The target is a phage protein from Enterobacterales. Its site is largely helical, with a nonpolar stretch rich in alanine and leucine, bordered by aromatic and charged side chains and a short loop.

Target sequence: MSDIYNHLVRNNFSTMSTEEIKDLRKHSDGAHSAVMAAMSAMGELAFWSADNENYADCQARDDLRRIGEALMYLPRIAEALNDTAQHADFEIHHRERFPKW

Starting binder, a 79-residue minibinder: GEIDEEIEEEVEEALKFLAKFLPYPDLKDFSPALSEFLREIFKRMKSYSPGDKERMLKAFKKLAEAFEELAESAKILLQ

Folding the sequences together gives this model.
Amino acid sequence: MSDIYNHLVRNNFSTMSTEEIKDLRKHSDGAHSAVMAAMSAMGELAFWSADNENYADCQARDDLRRIGEALMYLPRIAEALNDTAQHADFEIHHRERFPKW
Amino acid sequence: GEIDEEIEEEVEEALKFLAKFLPYPDLKDFSPALSEFLREIFKRMKSYSPGDKERMLKAFKKLAEAFEELAESAKILLQ
Repeated sequence: MSDIYNHLVRNNFSTMSTEEIKDLRKHSDGAHSAVMAAMSAMGELAFWSADNENYADCQARDDLRRIGEALMYLPRIAEALNDTAQHADFEIHHRERFPKW
Repeated sequence: GEIDEEIEEEVEEALKFLAKFLPYPDLKDFSPALSEFLREIFKRMKSYSPGDKERMLKAFKKLAEAFEELAESAKILLQ
């Protein structure tokens, strides 16, 4: 679980221009919102799928496993994306407040 | 029907973008599971009420858009 976070999170921007950090912030923030929307959509699909009265118990068990597997990863991905966007935002404001060059 | 075709298009779009996660080791485990889920729902959707189909179409659109965005960002964030 924590390994996906560590592969996605960025907190070192020393090799990046401010413009590159702004691009990273934009993508990290957009992807965070996208993962949140995906989890919501998964919930909707699961809910309305179960509304079908002919939904077999074995199929429901399989679908629960499939959704459960995705939910083992997606919140951690969202966390890393949000943290990266926050770190990028802080760095941008720091550079704009205290320009060195 | 017309809505069935729209649902099919959105499911295919979502599956297309889910496949883009397969090259990333940390993402490949959830992508096959979710792809199986979407395929199984699509097989069953023909028996769903018109109202449920409309709700499912909205959810599939959200999902396809979300995975498109995540796939575009993965190239930047995982490189």

All structures and outcomes here come from computation, and none from experiment. Each candidate carries substitutions in the binder and is compared with the incumbent, the best design up to that point.

## A33F

Binder A33, in helix 2, rests against target R66 and E69. The A33F variant is predicted to bind less avidly than the incumbent. The ring also reaches target R65, but binder F37 loses target L45, suggesting that bulk at this charged edge disturbs the neighbouring packing.

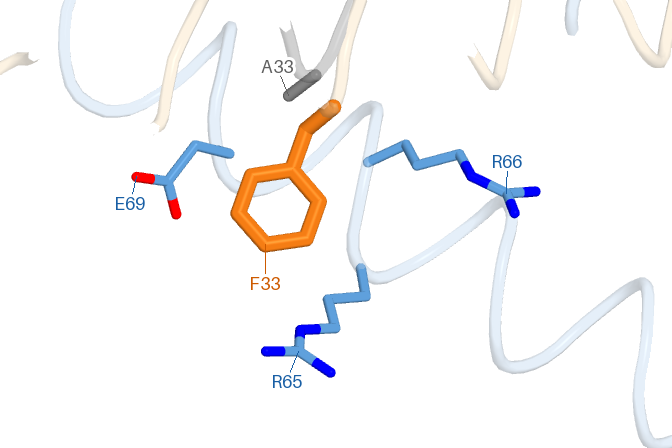
A33F beside target R65, R66 and E69, with the old side chain gray, the new one orange and target residues blue. Here and below, any dashes link polar atoms that lie close in one sampled model; the description keeps to bonds found in a majority of the models.

## R44L/R55M/A59I/F60G

Binder R44, in helix 2, lies on target Y55 and Q59 and forms a salt bridge with D63. In helix 3, binder R55 touches target W48, while A59 and F60 meet target L45. Given these substitutions, the model expects greatly diminished binding. No reliable complex emerges. Glycine removes a ring and may weaken the helix, but no single cause can be assigned.

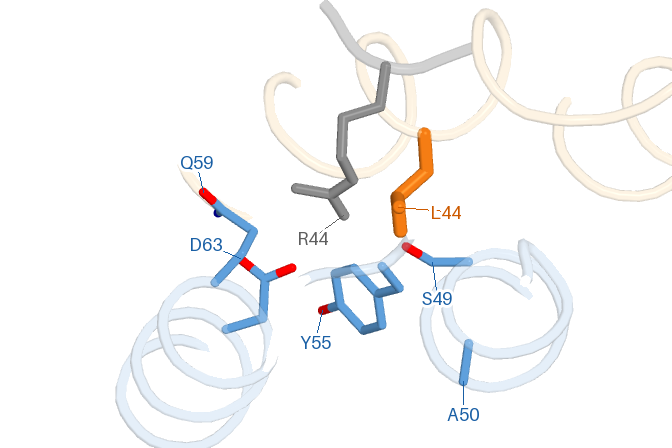
R44L, overlaid on the incumbent's pose, near target Y55, Q59 and D63.

## L70F

Binder L70, in helix 3, sits against target A31 and V35. Variant L70F behaves in the model as a compromised binder. Phenylalanine keeps target V35 but trades A31 for I77, and binder Y48 loses target S49. The ring probably fits this space less well than leucine.

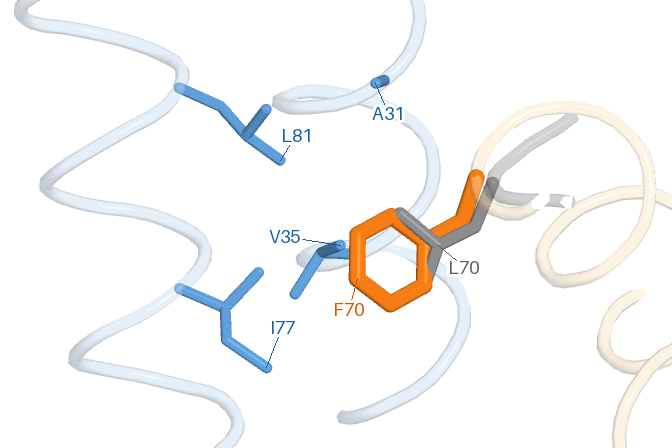
L70F among target A31, V35, I77 and L81.

## D52N

Binder D52, in helix 3, lies close to target D51, another negative charge. In terms of predicted binding, D52N is a step backward. Asparagine hydrogen-bonds to target D51 and touches W48. Elsewhere, binder Y24 and D26 gain contacts while L78 loses target L8. The local changes look favorable and do not explain the decline.

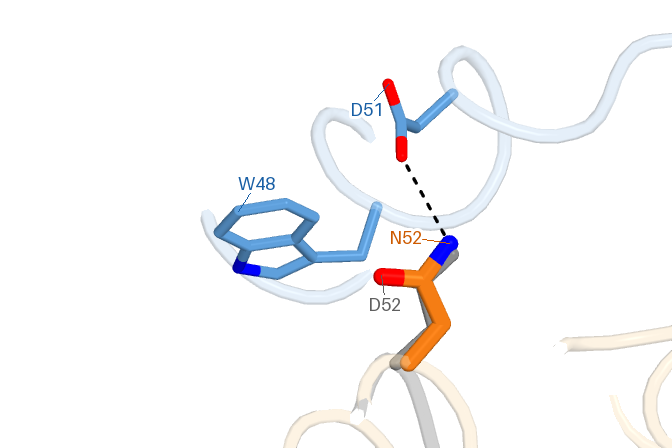
D52N beside target W48 and D51.

## D52H

The same binder aspartate, facing target D51, now becomes histidine. The D52H variant is predicted to bind far more avidly and becomes the incumbent. Histidine packs against target W48 and D51 and hydrogen-bonds to the latter. Since asparagine also removes the repulsion, the advantage plausibly comes from an aromatic ring that can both donate a hydrogen bond and lie against tryptophan.

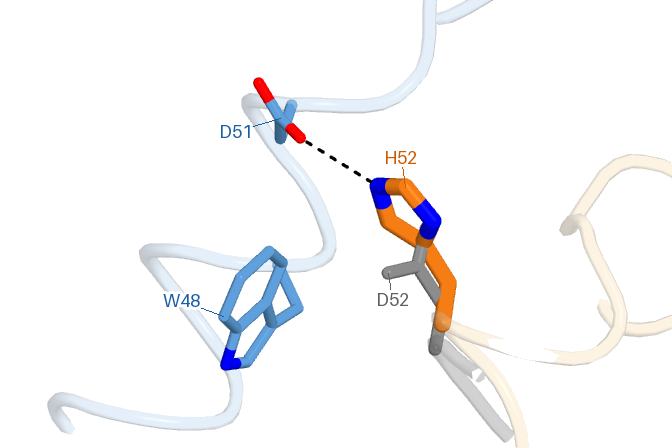
D52H beside target W48 and D51.

## L27I/R44F/M56K/S73E

Binder L27, in a loop, touches target I77, and binder R44 pairs with target D63. In helix 3, M56 covers target L45 and W48, and S73 hydrogen-bonds to target H27. With these substitutions, expected binding falls sharply. The model cannot place the binder with confidence. Burying lysine on a nonpolar patch could be costly, though its effect is not isolated.

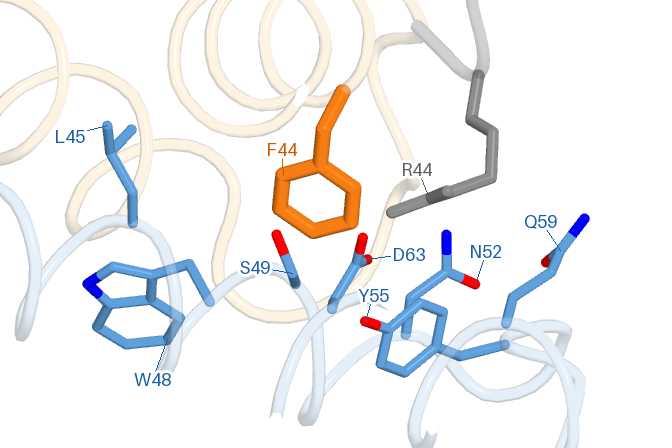
R44F, overlaid on the incumbent's pose, near target Y55, Q59 and D63.

## I76E

Binder I76, near the end of helix 3, leans on target H27. Variant I76E is modelled as a severely compromised binder. Glutamate still touches that histidine, but binder S73 and S47 lose their hydrogen bonds to target H27 and N52, although binder Y48 gains one to the target backbone. A nonpolar side chain may seat this end of the helix better.

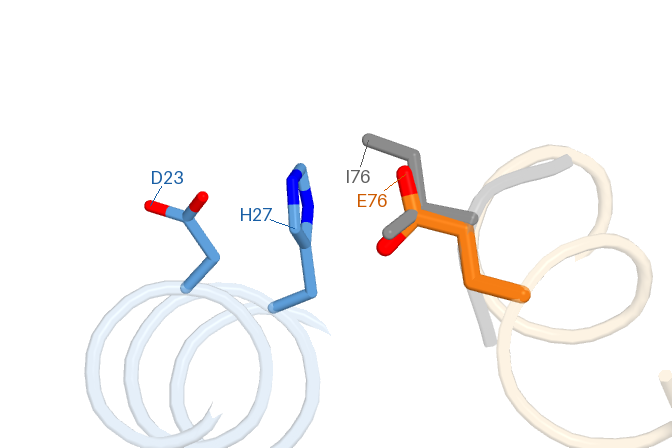
I76E near target D23 and H27.

## H52K

Binder H52 contacts target W48 and hydrogen-bonds to D51. For predicted binding, H52K is a large step backward. Lysine still touches target W48 and hydrogen-bonds to the target backbone, but distant contacts with target Y73 and I77 disappear. A flexible positive charge apparently cannot replace the ring, even beside an aspartate.

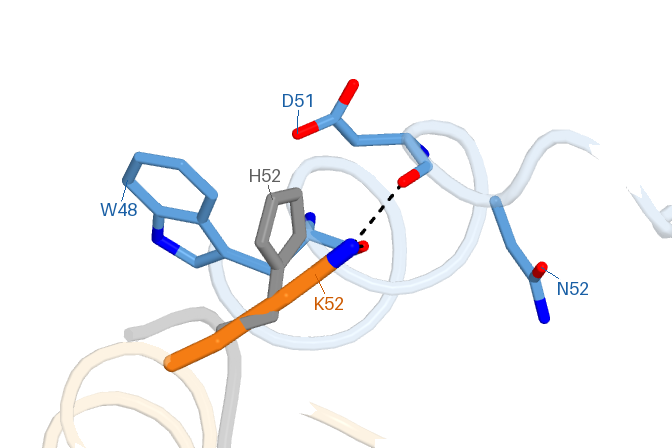
H52K near target W48, D51 and N52.

## D29E

Binder D29, early in helix 2, rests on target Y73. The D29E variant is expected to bind far less avidly than the incumbent. Glutamate only grazes target M1, E69 and Y73, and contacts with target I77, A46 and N52 are lost. The longer side chain may unsettle the pose in this background.

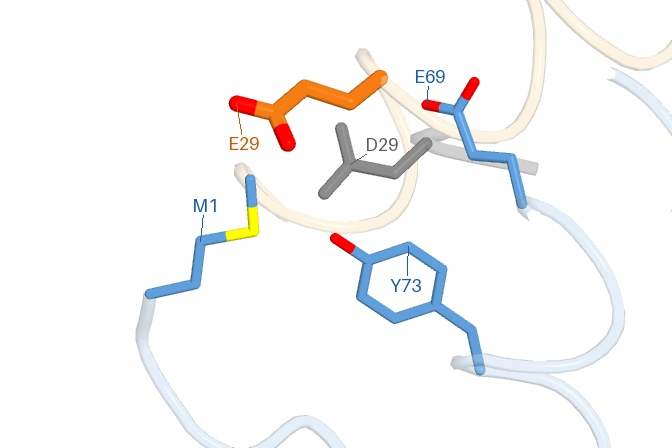
D29E near target M1, E69 and Y73.

## D26A/F60A/K62R/S73Q

Binder D26, in a loop, touches target H7, F60 meets target L45, and S73 hydrogen-bonds to target H27. Binder K62, in helix 3, bonds to target S40 and E44. Given these substitutions, the model expects much poorer binding. Arginine and glutamine preserve the polar bonds, but A26 shifts to target Y73 and A60 scarcely reaches target L45. Losing the F60 ring is a plausible but unproven cause.

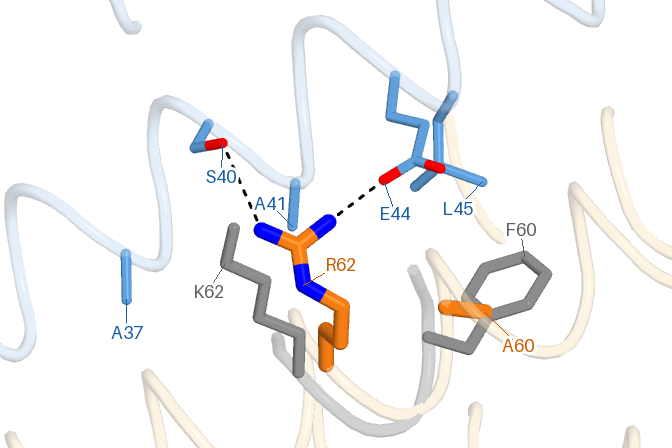
K62R and F60A near target S40, A41, E44 and L45.

## I41N

Binder I41, in helix 2, only brushes target L45 and S49. Variant I41N behaves computationally as a much weaker binder. Asparagine hydrogen-bonds to target S49 and D63, yet binder D29, F30 and F37 each lose packing. The new bonds probably fail to repay the cost of placing an amide amid nonpolar side chains.

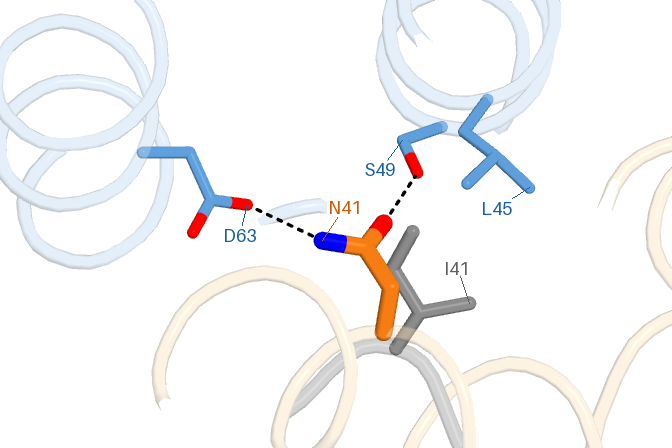
I41N near target L45, S49 and D63.

## D26A

Binder D26, against target H7, is now changed alone. In terms of predicted binding, D26A is an improvement, and it joins D52H in the incumbent. Alanine settles against target L8, a nonpolar neighbour that likely suits a methyl group better than a carboxylate. Its earlier companions had evidently masked this benefit.

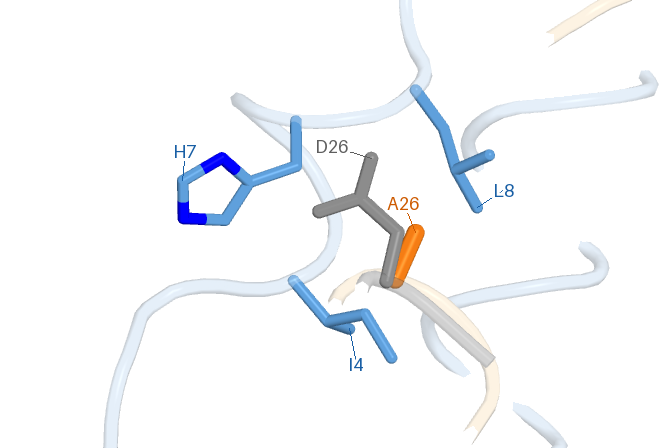
D26A beside target I4, H7 and L8.

## D29E with A26 present

Binder D29 still rests on target Y73. This time the D29E variant is predicted to bind about as well as the incumbent, and it is not retained. Glutamate keeps the tyrosine contact. The two backgrounds differ only at binder position 26, so removing that nearby negative charge may make the longer acid tolerable.

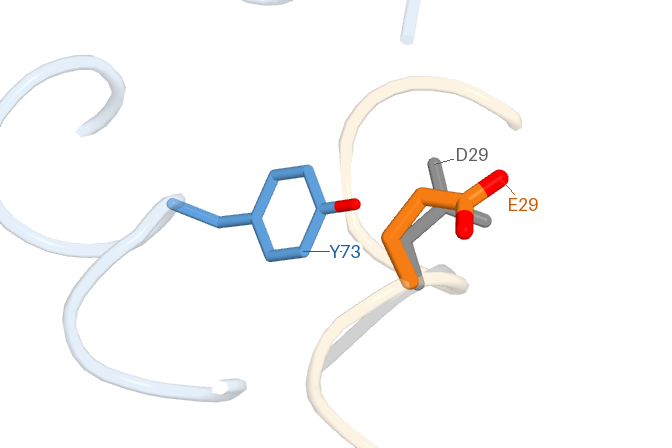
D29E beside target Y73.

## F30Y/L38F/F60T/L63S

In helix 2, binder F30 nestles among target A70, Y73, L74 and I77, while L38 skims target L45. In helix 3, F60 meets target L45 and L63 covers target A38 and A41. With these substitutions, expected binding drops steeply. No dependable binding geometry is found. Introducing hydroxyl groups at several nonpolar contacts is a likely reason, with individual shares unknown.

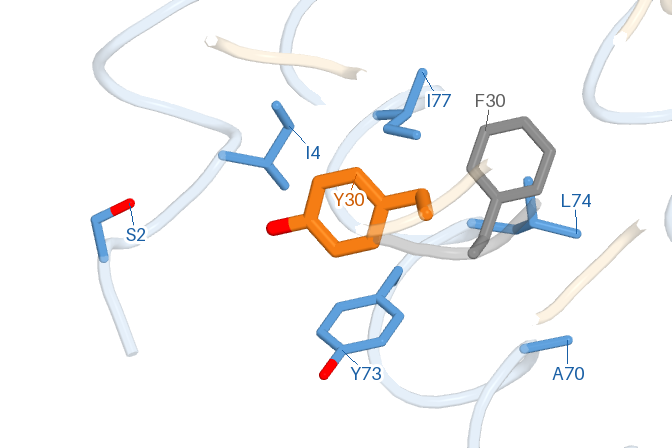
F30Y among target A70, Y73, L74 and I77.

## F67R

Binder F67, in helix 3, lies against target A38. Variant F67R is modelled as a severely compromised binder. Its placement on the target becomes uncertain. An alanine side chain offers no partner for a charge, and the phenylalanine may also support the binder's own core.

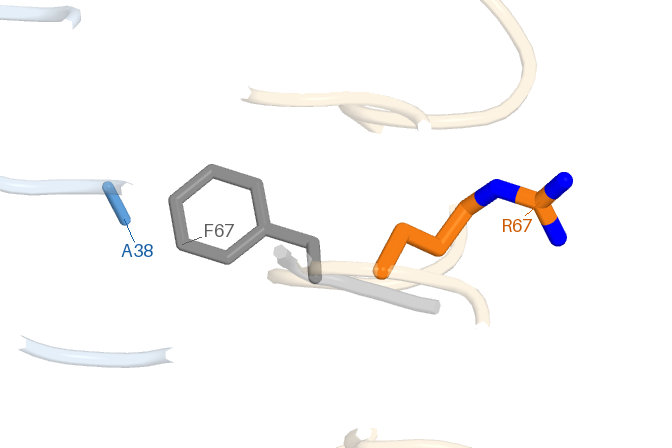
F67R near target A38.

## L27A/L38Y/R55K/E69D

Binder L27 touches target I77, L38 skims target L45, and R55 lies on target W48. Binder E69, in helix 3, covers target G30 and A34. For predicted binding, this combination is a major setback. K55 keeps target W48, but A27 and Y38 make no consistent contact and D69 hardly reaches target A34. Shortening positions 27 and 69 may cost packing, though neither is tested alone.

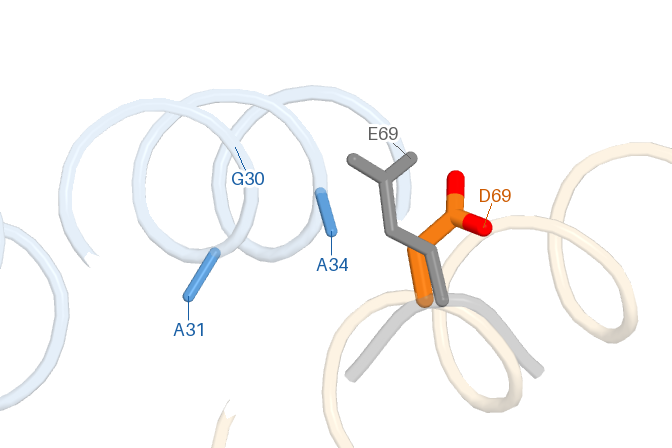
E69D near target G30, A31 and A34.

## S47P

Binder S47, at the end of helix 2, hydrogen-bonds to target N52. The S47P variant is expected to bind far less avidly than the incumbent. Proline loses the bond and makes only glancing contact with target N54. Lacking both a hydroxyl and a backbone NH, it seems ill suited to this polar loop.

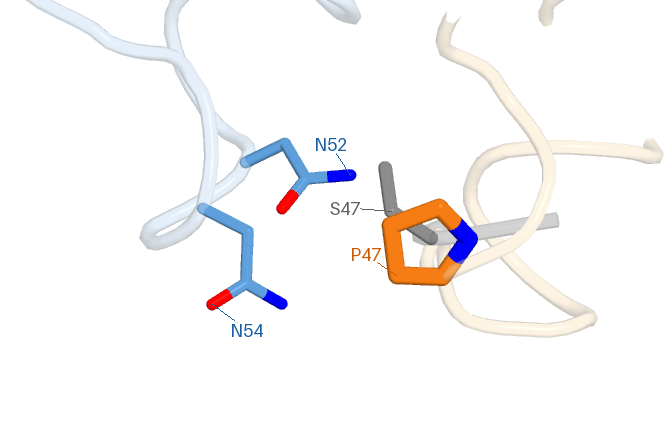
S47P near target N52 and N54.

## A59F

Binder A59 sits against target E44 and L45. Given A59F, the model expects greatly diminished binding. The ring additionally reaches target W48, but binder K62 loses target A41 and its salt bridge with E44. The added bulk probably crowds this closely fitted stretch.

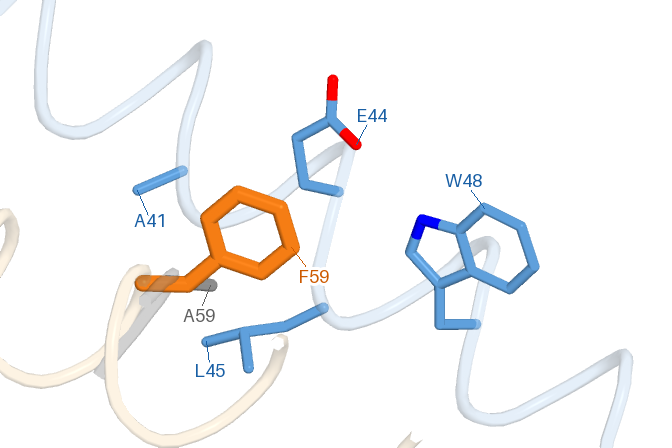
A59F among target A41, E44, L45 and W48.

## R44L/S47T/Y48F/S73E

Binder R44 lies on target Y55 and Q59 and pairs with D63. Binder S47 hydrogen-bonds to target N52, which the loop residue Y48 also touches, and S73 now barely meets target H27 and A31. This variant behaves in the model as an improved binder and becomes the incumbent.

L44 keeps target Y55 and Q59 without the salt bridge. T47 retains the bond to target N52 and adds a backbone hydrogen bond with N54, and F48 contacts target S49 and N52. E73 hydrogen-bonds to target H27 and packs along G30 and A31. Closer fit at both ends of the site may explain the gain, but no substitution can be credited alone. R44L and S73E each appeared in a poor combination earlier, so their company matters.

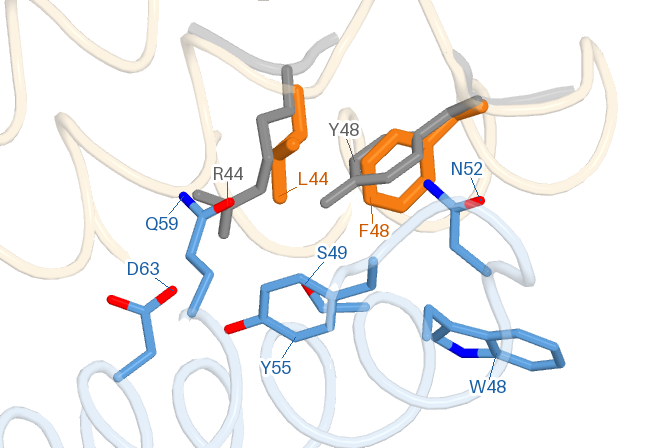
R44L and Y48F near target S49, N52, Y55, Q59 and D63.

## What the predictions favor

The best design carries D26A/R44L/S47T/Y48F/D52H/S73E. It has a confidently modelled interface and is predicted to bind far better than the starting design.

Final sequence: GEIDEEIEEEVEEALKFLAKFLPYPALKDFSPALSEFLREIFKLMKTFSPGHKERMLKAFKKLAEAFEELAEEAKILLQ

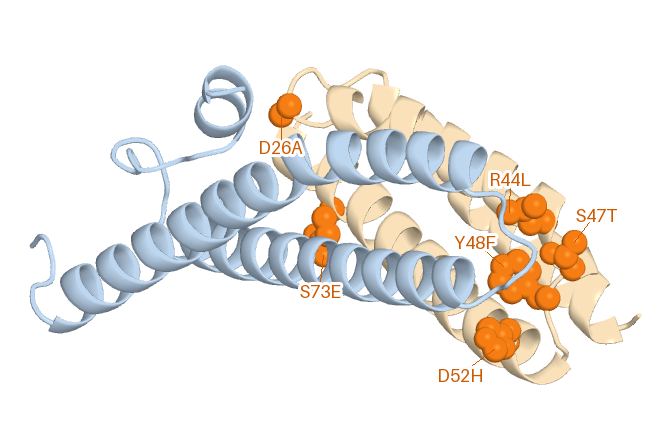
The whole final complex, with the target pale blue, the binder pale orange and side chains that differ from the start as orange spheres.

The predictions favor a nonpolar centre on binder helices 2 and 3. Binder F30 sits by target Y73 and L74; F37, M56 and F60 surround target L45; and L63, F67 and L70 cover the target helix from A31 to A41. Binder positions 33 and 59 do better with alanine than phenylalanine, and position 70 with leucine.

At the margins, the best-supported choices are histidine at binder position 52, against target W48 and D51, and alanine at 26, beside target L8. A hydroxyl side chain at binder 47 suits target N52, and binder E36 and K62 retain salt bridges with target R66 and E44. Binder L44, T47, F48 and E73 are supported only as a set.

The model disfavors proline at binder 47, asparagine or lysine at 52, and polar or charged replacements for binder I41, F67 and I76. An added hydrogen bond or larger side chain is unlikely to help when it displaces the packing already in place.